A protein surface built mostly from β-strands poses a problem of mixed chemistry: aliphatic side chains lie beside hydroxyls and carboxylates, and a partner must cover the former without stranding the latter away from water. Such a site, on a bacterial DUF6484 domain-containing protein, was the target of a 115-residue nanobody.

Target sequence: MGSGLSDGLVIGTFIGRNKSGEPIVSLLDGIESRMVAARAATMLEASDFGTDVVVMFDGGDPDRPIILGRLLNPKPVPVEDVAVTLDGERLELSAEREIVLRCGKASITLTRTGKIILRGTYILSRSSGPNKIKGGSIQLN

Starting nanobody: EVQLVESGGGLVQAGESLRLSCAASGSSRRISIGGWYRQPPGKQREGVAAITSAGNINYAESVKGRFAISKANAKNTVYLQMNSLRPEDTAVYYCKVDIGRGTYWGQGTQVTVSS

Modelled complex:
Amino acid sequence: MGSGLSDGLVIGTFIGRNKSGEPIVSLLDGIESRMVAARAATMLEASDFGTDVVVMFDGGDPDRPIILGRLLNPKPVPVEDVAVTLDGERLELSAEREIVLRCGKASITLTRTGKIILRGTYILSRSSGPNKIKGGSIQLN
Amino acid sequence: EVQLVESGGGLVQAGESLRLSCAASGSSRRISIGGWYRQPPGKQREGVAAITSAGNINYAESVKGRFAISKANAKNTVYLQMNSLRPEDTAVYYCKVDIGRGTYWGQGTQVTVSS
């Protein structure tokens, strides 16, 4: 084991317990994965399966891992259902639920139900040709 | 039952790029370690790159700087971006993932790099 698993602190994954109740940690050693029974210096529950854990090795022995604690994950920002198409002639933005373009107090919102909502402290609509507004009804203050 | 779907292989010329994808389905658990291995013609399978759920990455020396492994945890998917491909990168590429206490291998995808 050159610069392998026993070099200081490593991050593993708590993946279960064996029949003796020992935690099992999944570790990366070079490019190879290992599943090794560990001791724990922290409380671990079944709800913690799949969490990342901080591991050190007793006496540098790669077969003697000790779980020191759980890594707490910051809440990830999900990136889902967003598509951008660039083909040199147009930019197309799409999403399943809504698209929001926002800058401070100004926004444009497109919803899956077909609403287009413009919000801002000032709205200017200007064209050199016709500026048409059509709908089933139009409300002006 | 966990199943792996590999994609992205093919025939390319030296200097070109390919992106391999390996998506795991059939489990509610995340990949704890994902990796790519390759078997060149007539040679033993060798490790290429591995990534942990925490984002720690290791590469084989022969691919450092040219290949990039990444993951999308929400999709339980591991990727291998292979840039500046060389004829010696020709091999069958296998995805290997650990999910829970299980280890799973893909069926392999052929990558052929012509000079």
């Amino acid at each position: 084991m050159g610069s392998g698993l026993s070099d200081g602190l490593v991050i593993g994954t708590f993946i279960g317990r064996n029949k003796s109740g020992e935690p099992i940690v999944s570790l990366l050693d070079g490019i190879e994965s290992r599943m090794v029974a560990a001791r724990a210096a922290t409380m671990l529950e079944a709800s913690d399966f799949g969490t990342d854990v901080v591991v050190m090795f007793d006496g540098g022995d790669p077969d003697r891992p000790i779980i020191l604690g759980r890594l707490l994950n910051p809440k990830p920002v999900p990136v889902e259902d967003v598509a951008v198409t660039l083909d040199g002639e147009r930019l197309e933005l799409s999403a399943e639920r809504e698209i929001v373009l926002r800058c401070g107090k100004a926004s444009i919102t497109l919803t899956r139900t077909g609403k287009i909502i413009l919000r801002g402290t000032y709205i200017l609509s200007r064209s050199s040709g016709p500026n048409k507004i059509k709908g089933g009804s139009i409300q002006l203050n | 039952e966990v199943q792996l779907v590999e994609s992205g292989g093919g025939l390319v010329q030296a200097g070109e790029s390919l992106r391999l994808s390996c998506a795991a389905s059939g489990s509610s658990r995340r990949i704890s370690i994902g990796g790519w291995y390759r078997q060149p013609p007539g040679k033993q399978r060798e490790g290429v790159a591995a990534i942990t759920s925490a984002g720690n990455i290791n590469y084989a020396e022969s691919v450092k700087g040219r290949f990039a492994i990444s993951k999308a945890n929400a999709k339980n998917t591991v990727y291998l971006q292979m840039n500046s491909l060389r004829p010696e990168d020709t091999a069958v590429y296998y995805c290997k993932v650990d999910i829970g206490r299980g280890t799973y291998w893909g069926q392999g995808t052929q990558v052929t790099v012509s000079s």

The structures, and every verdict on whether binding rose, fell or held, were computed rather than measured. Residues are numbered sequentially along each chain, not by an antibody scheme. Each trial mutated the baseline, meaning the best design up to that point.

## Trial 1: T52D

After T52D, the nanobody showed a loss in predicted affinity relative to the starting design. This CDR2 residue lay against target Leu28 whether threonine or aspartate, so the likely cost was placing a charge beside a hydrocarbon side chain.

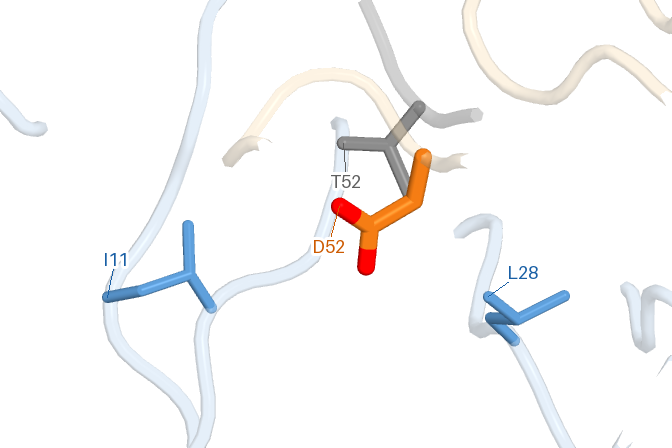
T52D is shown with the old side chain gray, the new one orange, and target Ile11 and Leu28 blue. In every panel, a dashed line is a polar contact in that particular model; some don't hold up in repeat predictions, and the text doesn't count them.

## Trial 2: G102N

For G102N, the computed consequence was improved binding, and the variant became the baseline. The contacts did not explain the gain. In CDR3, glycine and asparagine alike only grazed target Met35, while binder Arg29 lost its packing against target Phe49.

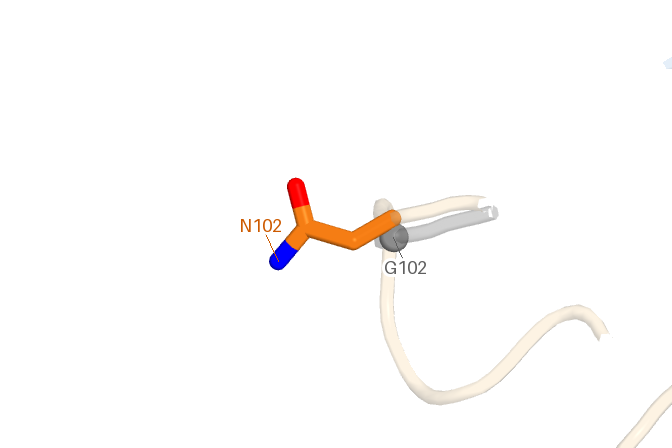
G102N is shown with no target residue near enough to draw.

## Trial 3: T52Y

The mutation was T52Y, and the predicted outcome a large loss of affinity. Threonine had rested on target Leu28, but the tyrosine variant could not be placed reliably. An aromatic ring was probably too bulky for this part of CDR2.

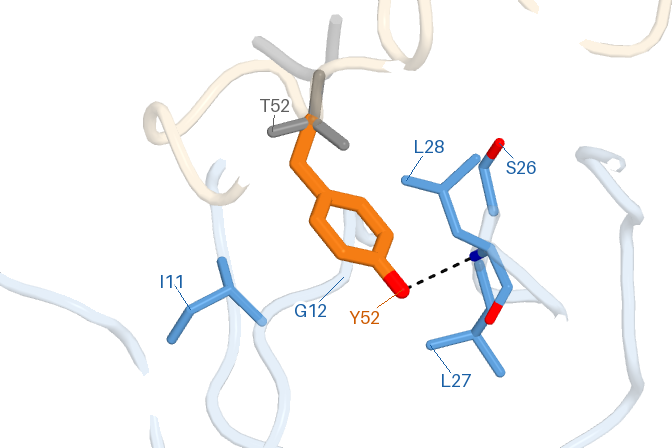
T52Y is shown with target Ile11, Gly12, Ser26, Leu27 and Leu28.

## Trial 4: I33F and G100R

With I33F and G100R in place, modelled engagement of the target was far worse than the baseline's. Binder Ile33 in CDR1 had nestled against target Leu27, Leu28 and Ser33, while Gly100 in CDR3 skimmed target Ile15 and Met35. No dependable binding geometry emerged, and either enlargement could have crowded the interface.

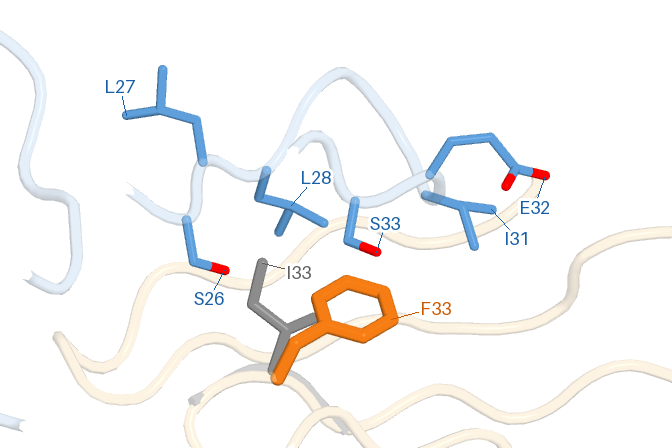
I33F is overlaid on the earlier design's pose, near target Leu27, Leu28 and Ser33.

## Trial 5: G55D

After G55D, predicted affinity stood roughly at parity with the baseline, which was retained. Neither residue at this CDR2 position made a lasting contact with the target, so the new carboxylate presumably stayed in water.

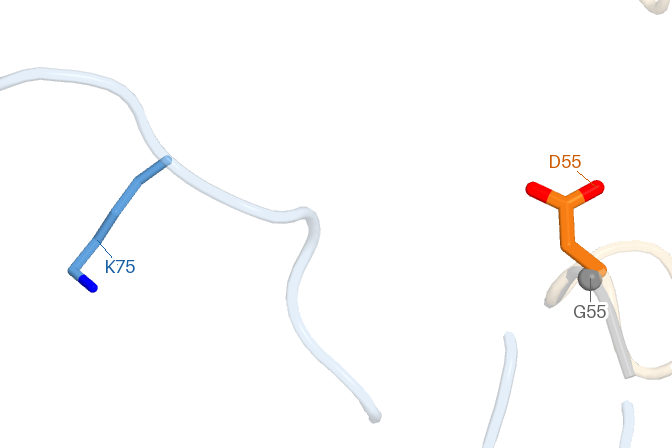
G55D is shown with target Lys75.

## Trial 6: R30Y and D98N

The computed consequence of R30Y with D98N was much weaker binding. In the baseline, Arg30 of CDR1 formed a salt bridge with target Asp52 and a hydrogen bond to the backbone of target Gly50. Asp98 of CDR3 hydrogen-bonded to target Ser33 and leaned on target Met35. The variant gave no trustworthy complex; disrupted polar pairing was a plausible cause, though neither mutation could be singled out.

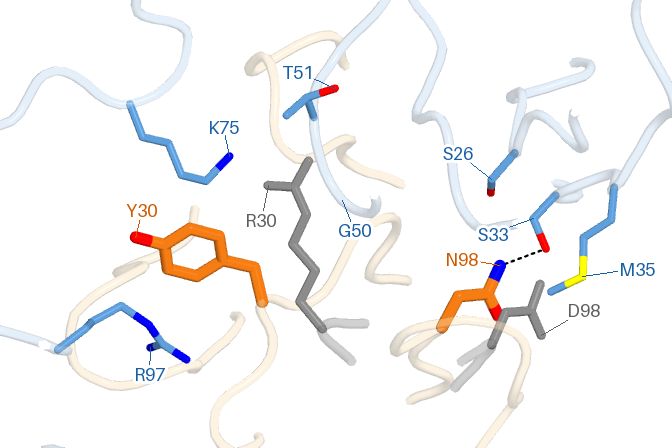
R30Y and D98N are shown with target residues including Ser33, Met35 and Gly50.

## Trial 7: A54H and K96H

This trial combined A54H and K96H, and the prediction was a loss of affinity. In CDR2, His54 kept alanine's contact with target Ile11. In CDR3, His96 gave up lysine's salt bridge to target Glu32 and merely brushed target Ser33. Framework Tyr37 also lost its packing on that glutamate and its hydrogen bond to the backbone of target Ile31. Histidine, shorter and mostly neutral, seemed a poor substitute for lysine, although its effect was not isolated.

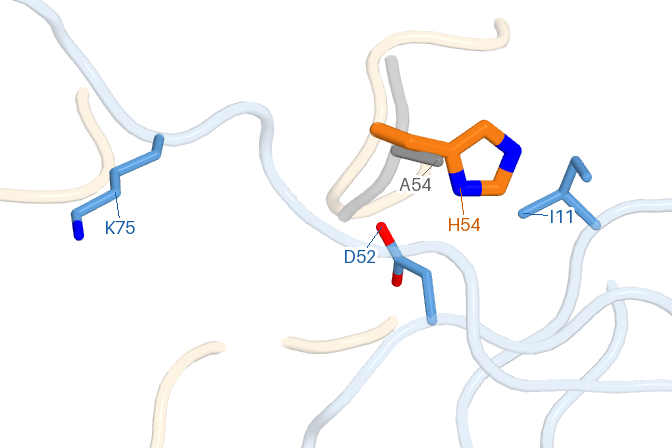
A54H is shown with target Ile11, Asp52 and Lys75.

## Trial 8: S32G and G55Y

With S32G and G55Y in place, the nanobody was predicted to engage the target far less well than the baseline. Ser32 of CDR1 had touched target Thr13 and hydrogen-bonded to target Ser26, whereas Gly55 of CDR2 had no steady partner. The variant's placement was uncertain, and the missing hydroxyl, a looser loop or the added ring could each have contributed.

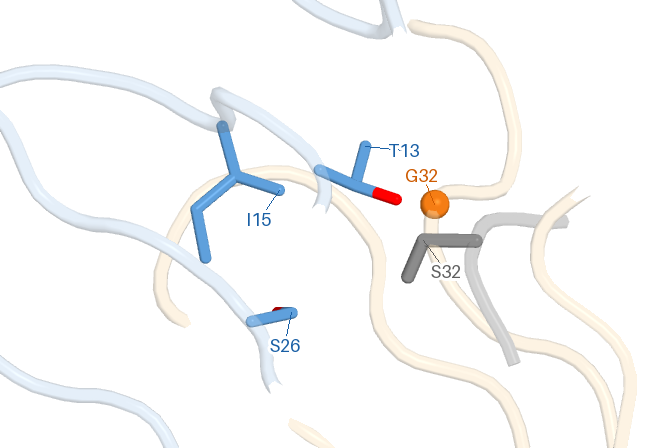
S32G is shown with target Thr13, Ile15 and Ser26.

## Trial 9: D98M

After D98M, computed affinity fell below the baseline's. The CDR3 methionine spread over target Ser26, Ser33 and Met35 but lacked aspartate's hydrogen bond to that Ser33. Binder Arg30 also lost its links to target Gly50 and Asp52. Broader packing apparently did not repay the polar interactions surrendered.

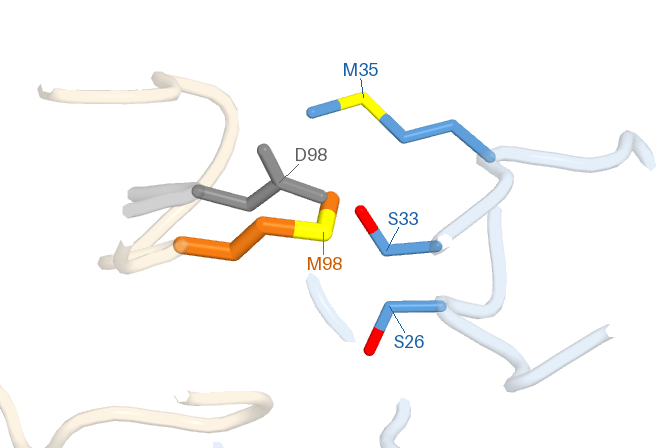
D98M is shown with target Ser26, Ser33 and Met35.

## Trial 10: N58G

For N58G, the predicted consequence was that binding worsened greatly. Asn58 of CDR2 had lain against Gly30 in a target loop and hydrogen-bonded to its backbone. Glycine has no side chain for either task, which may be why no convincing bound arrangement was found.

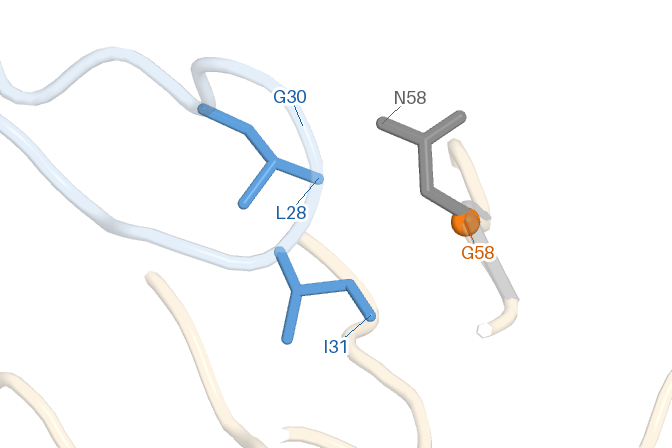
N58G is overlaid on the earlier design's pose, with target Leu28, Gly30 and Ile31.

## Trial 11: S53W and N102G

The mutations were S53W and N102G, and the predicted outcome a loss of affinity. Ser53 of CDR2 had hydrogen-bonded to target Thr13 and Asp52, whereas tryptophan scarcely met the aspartate. Binder position 102 stayed at the fringe of target Met35. The lost bonds probably mattered, but N102G also reversed an earlier gain, so the penalty could not be apportioned.

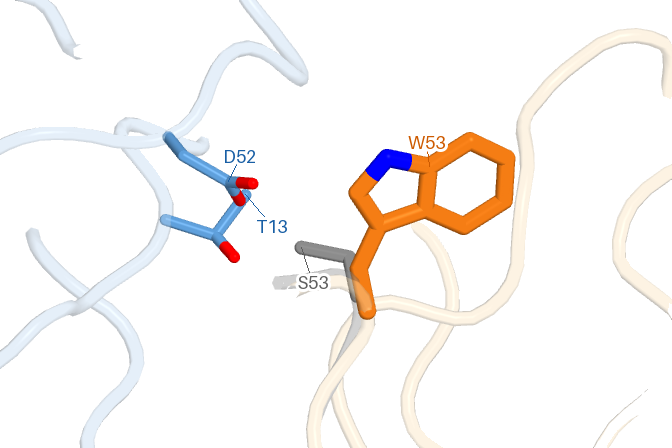
S53W is shown with target Thr13 and Asp52.

## Trial 12: S32Q and R101F

With S32Q and R101F in place, modelled engagement was better than the baseline's, and both mutations were carried forward. In CDR1, Gln32 exchanged serine's hydrogen bond for wider packing across target Thr13, Ile15 and Ser26. In CDR3, Arg101 had touched target Ile15 and bonded to the backbone of target Arg17; phenylalanine instead covered target Ile15, Gly16 and Ile24. Binder Arg29 gained a hydrogen bond to the backbone of target Ile15. Fuller burial of this nonpolar patch plausibly explained the pair's advantage.

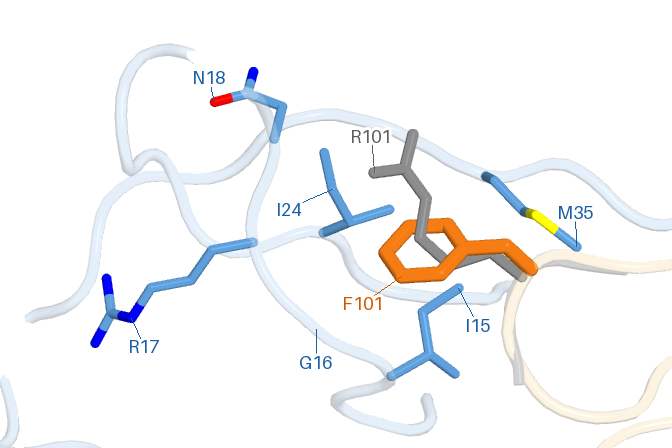
R101F is shown with target residues including Ile15, Gly16, Arg17 and Ile24.

## Trial 13: F101R

After the reversion F101R, the nanobody showed lower predicted affinity than the new baseline. Arginine recovered its bond to the backbone of target Arg17 and still touched target Ile15, but left target Gly16 and Ile24 uncovered. Binder Arg29 lost its backbone bond, and binder Gln32 its contact with target Ser26. This single change isolated a benefit of Phe101, suggesting that a ring suited the patch better than a flexible cation.

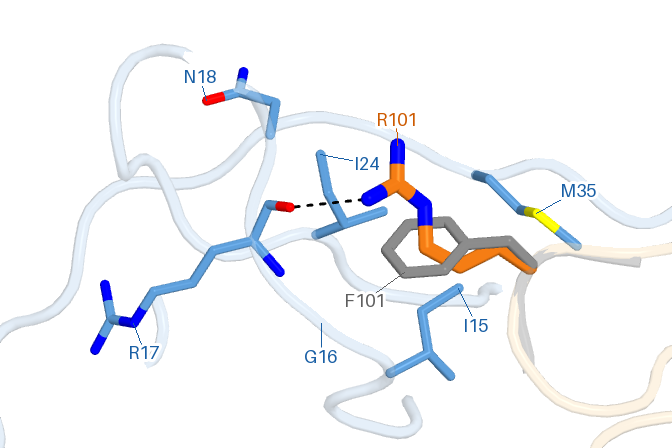
F101R is shown with target residues including Ile15, Gly16, Arg17 and Ile24.

## Trial 14: N56K and G100D

The computed consequence of N56K with G100D was far poorer binding. In CDR2, Asn56 had grazed target Ile11 and Leu28, and lysine grazed only the leucine. In CDR3, position 100 remained marginally in touch with target Ile15 and Met35. Binder Arg29 again lost its backbone bond, and binder Gln32 parted from target Ser26. Charges near nonpolar groups may have been costly, but these modest changes did not fully explain so large a drop.

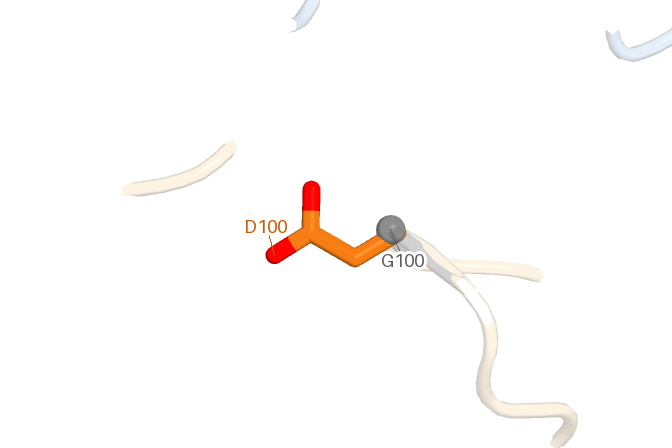
G100D is shown with no target residue within drawing range.

## Trial 15: D98S and F101W

This trial paired D98S and F101W in CDR3, and the prediction was a large loss of affinity. Binder Ser98 kept the hydrogen bond to target Ser33 but not the packing on target Met35. Tryptophan retained phenylalanine's partners and added target Arg17 and Met35. Binder Tyr37 gained packing on target Ile31, while binder Gln32 lost it on target Ser26. Wider contact was evidently insufficient, though the responsible mutation remained unidentified.

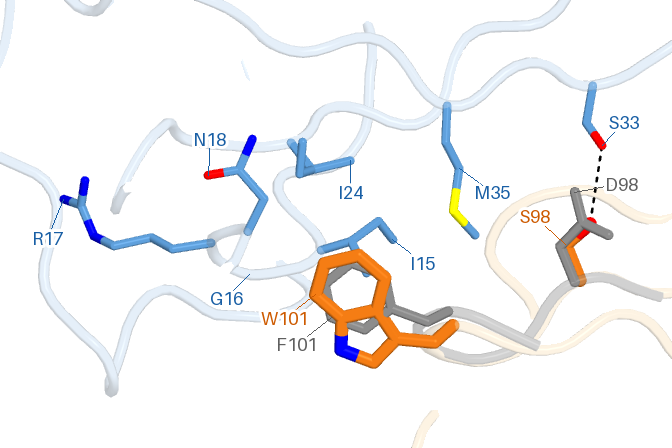
F101W and D98S are shown with target residues including Ile15, Ile24, Ser33 and Met35.

## Trial 16: Y59F and N102I

With Y59F and N102I in place, the target was predicted to be engaged about as well as by the baseline, and neither mutation was kept. Either ring at CDR2 position 59 only brushed target Ile31, and Ile102 in CDR3 lost asparagine's faint contact with target Met35. Both positions appeared peripheral.

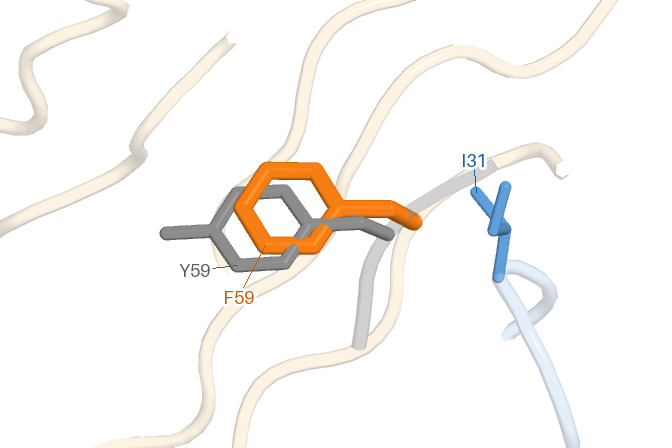
Y59F is shown with target Ile31.

## Trial 17: S53R

After S53R, predicted affinity declined relative to the baseline. The CDR2 arginine replaced serine's hydrogen bonds to target Thr13 and Asp52 with a salt bridge to that aspartate and a bond to the backbone of target Gly50. Meanwhile binder Arg30 lost its own bridge to the same aspartate, and binder Gln32 left target Ser26. The new ion pair seemed merely to displace an existing one.

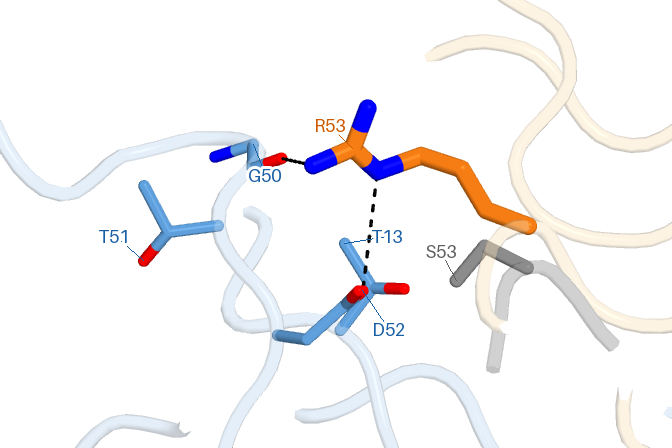
S53R is shown with target Thr13, Gly50, Thr51 and Asp52.

## The resulting design

The best design came from trial 12 and carried S32Q, R101F and G102N. Its predicted binding was far better than the starting nanobody's, with moderate confidence in the modelled interface.

Final sequence: EVQLVESGGGLVQAGESLRLSCAASGSSRRIQIGGWYRQPPGKQREGVAAITSAGNINYAESVKGRFAISKANAKNTVYLQMNSLRPEDTAVYYCKVDIGFNTYWGQGTQVTVSS

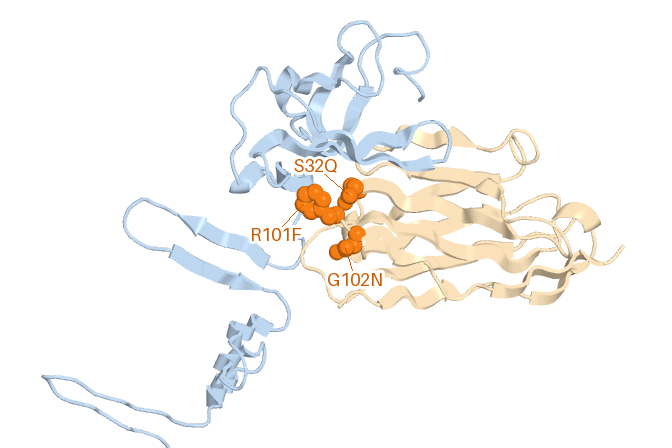
The final complex is shown with the target pale blue, the binder pale orange, and side chains differing from the start as orange spheres.

## What the site favored

The predictions favored nonpolar cover of the right size. Binder Phe101 suited target Ile15, Gly16 and Ile24, accompanied by binder Gln32, whose separate contribution was not established. Binder Ile33 and the compact, uncharged Thr52 covered target Leu28. At the binder's periphery, Asn102 was preferred to glycine for no evident structural reason.

They also favored keeping specific polar pairs: binder Arg30 and the small hydroxyl of Ser53 with target Asp52, binder Lys96 and Tyr37 with target Glu32, binder Asp98 with target Ser33, and the amide of binder Asn58 with the backbone of target Gly30. Single mutations supported the choices at binder positions 53, 58 and 98; the others rested on paired mutations or contacts alone.

The changes to avoid, on these predictions, were a carboxylate or large ring at binder position 52, removal of the side chain at 58, methionine at 98, arginine at 53 or 101 and, less certainly, charges at 56 and 100.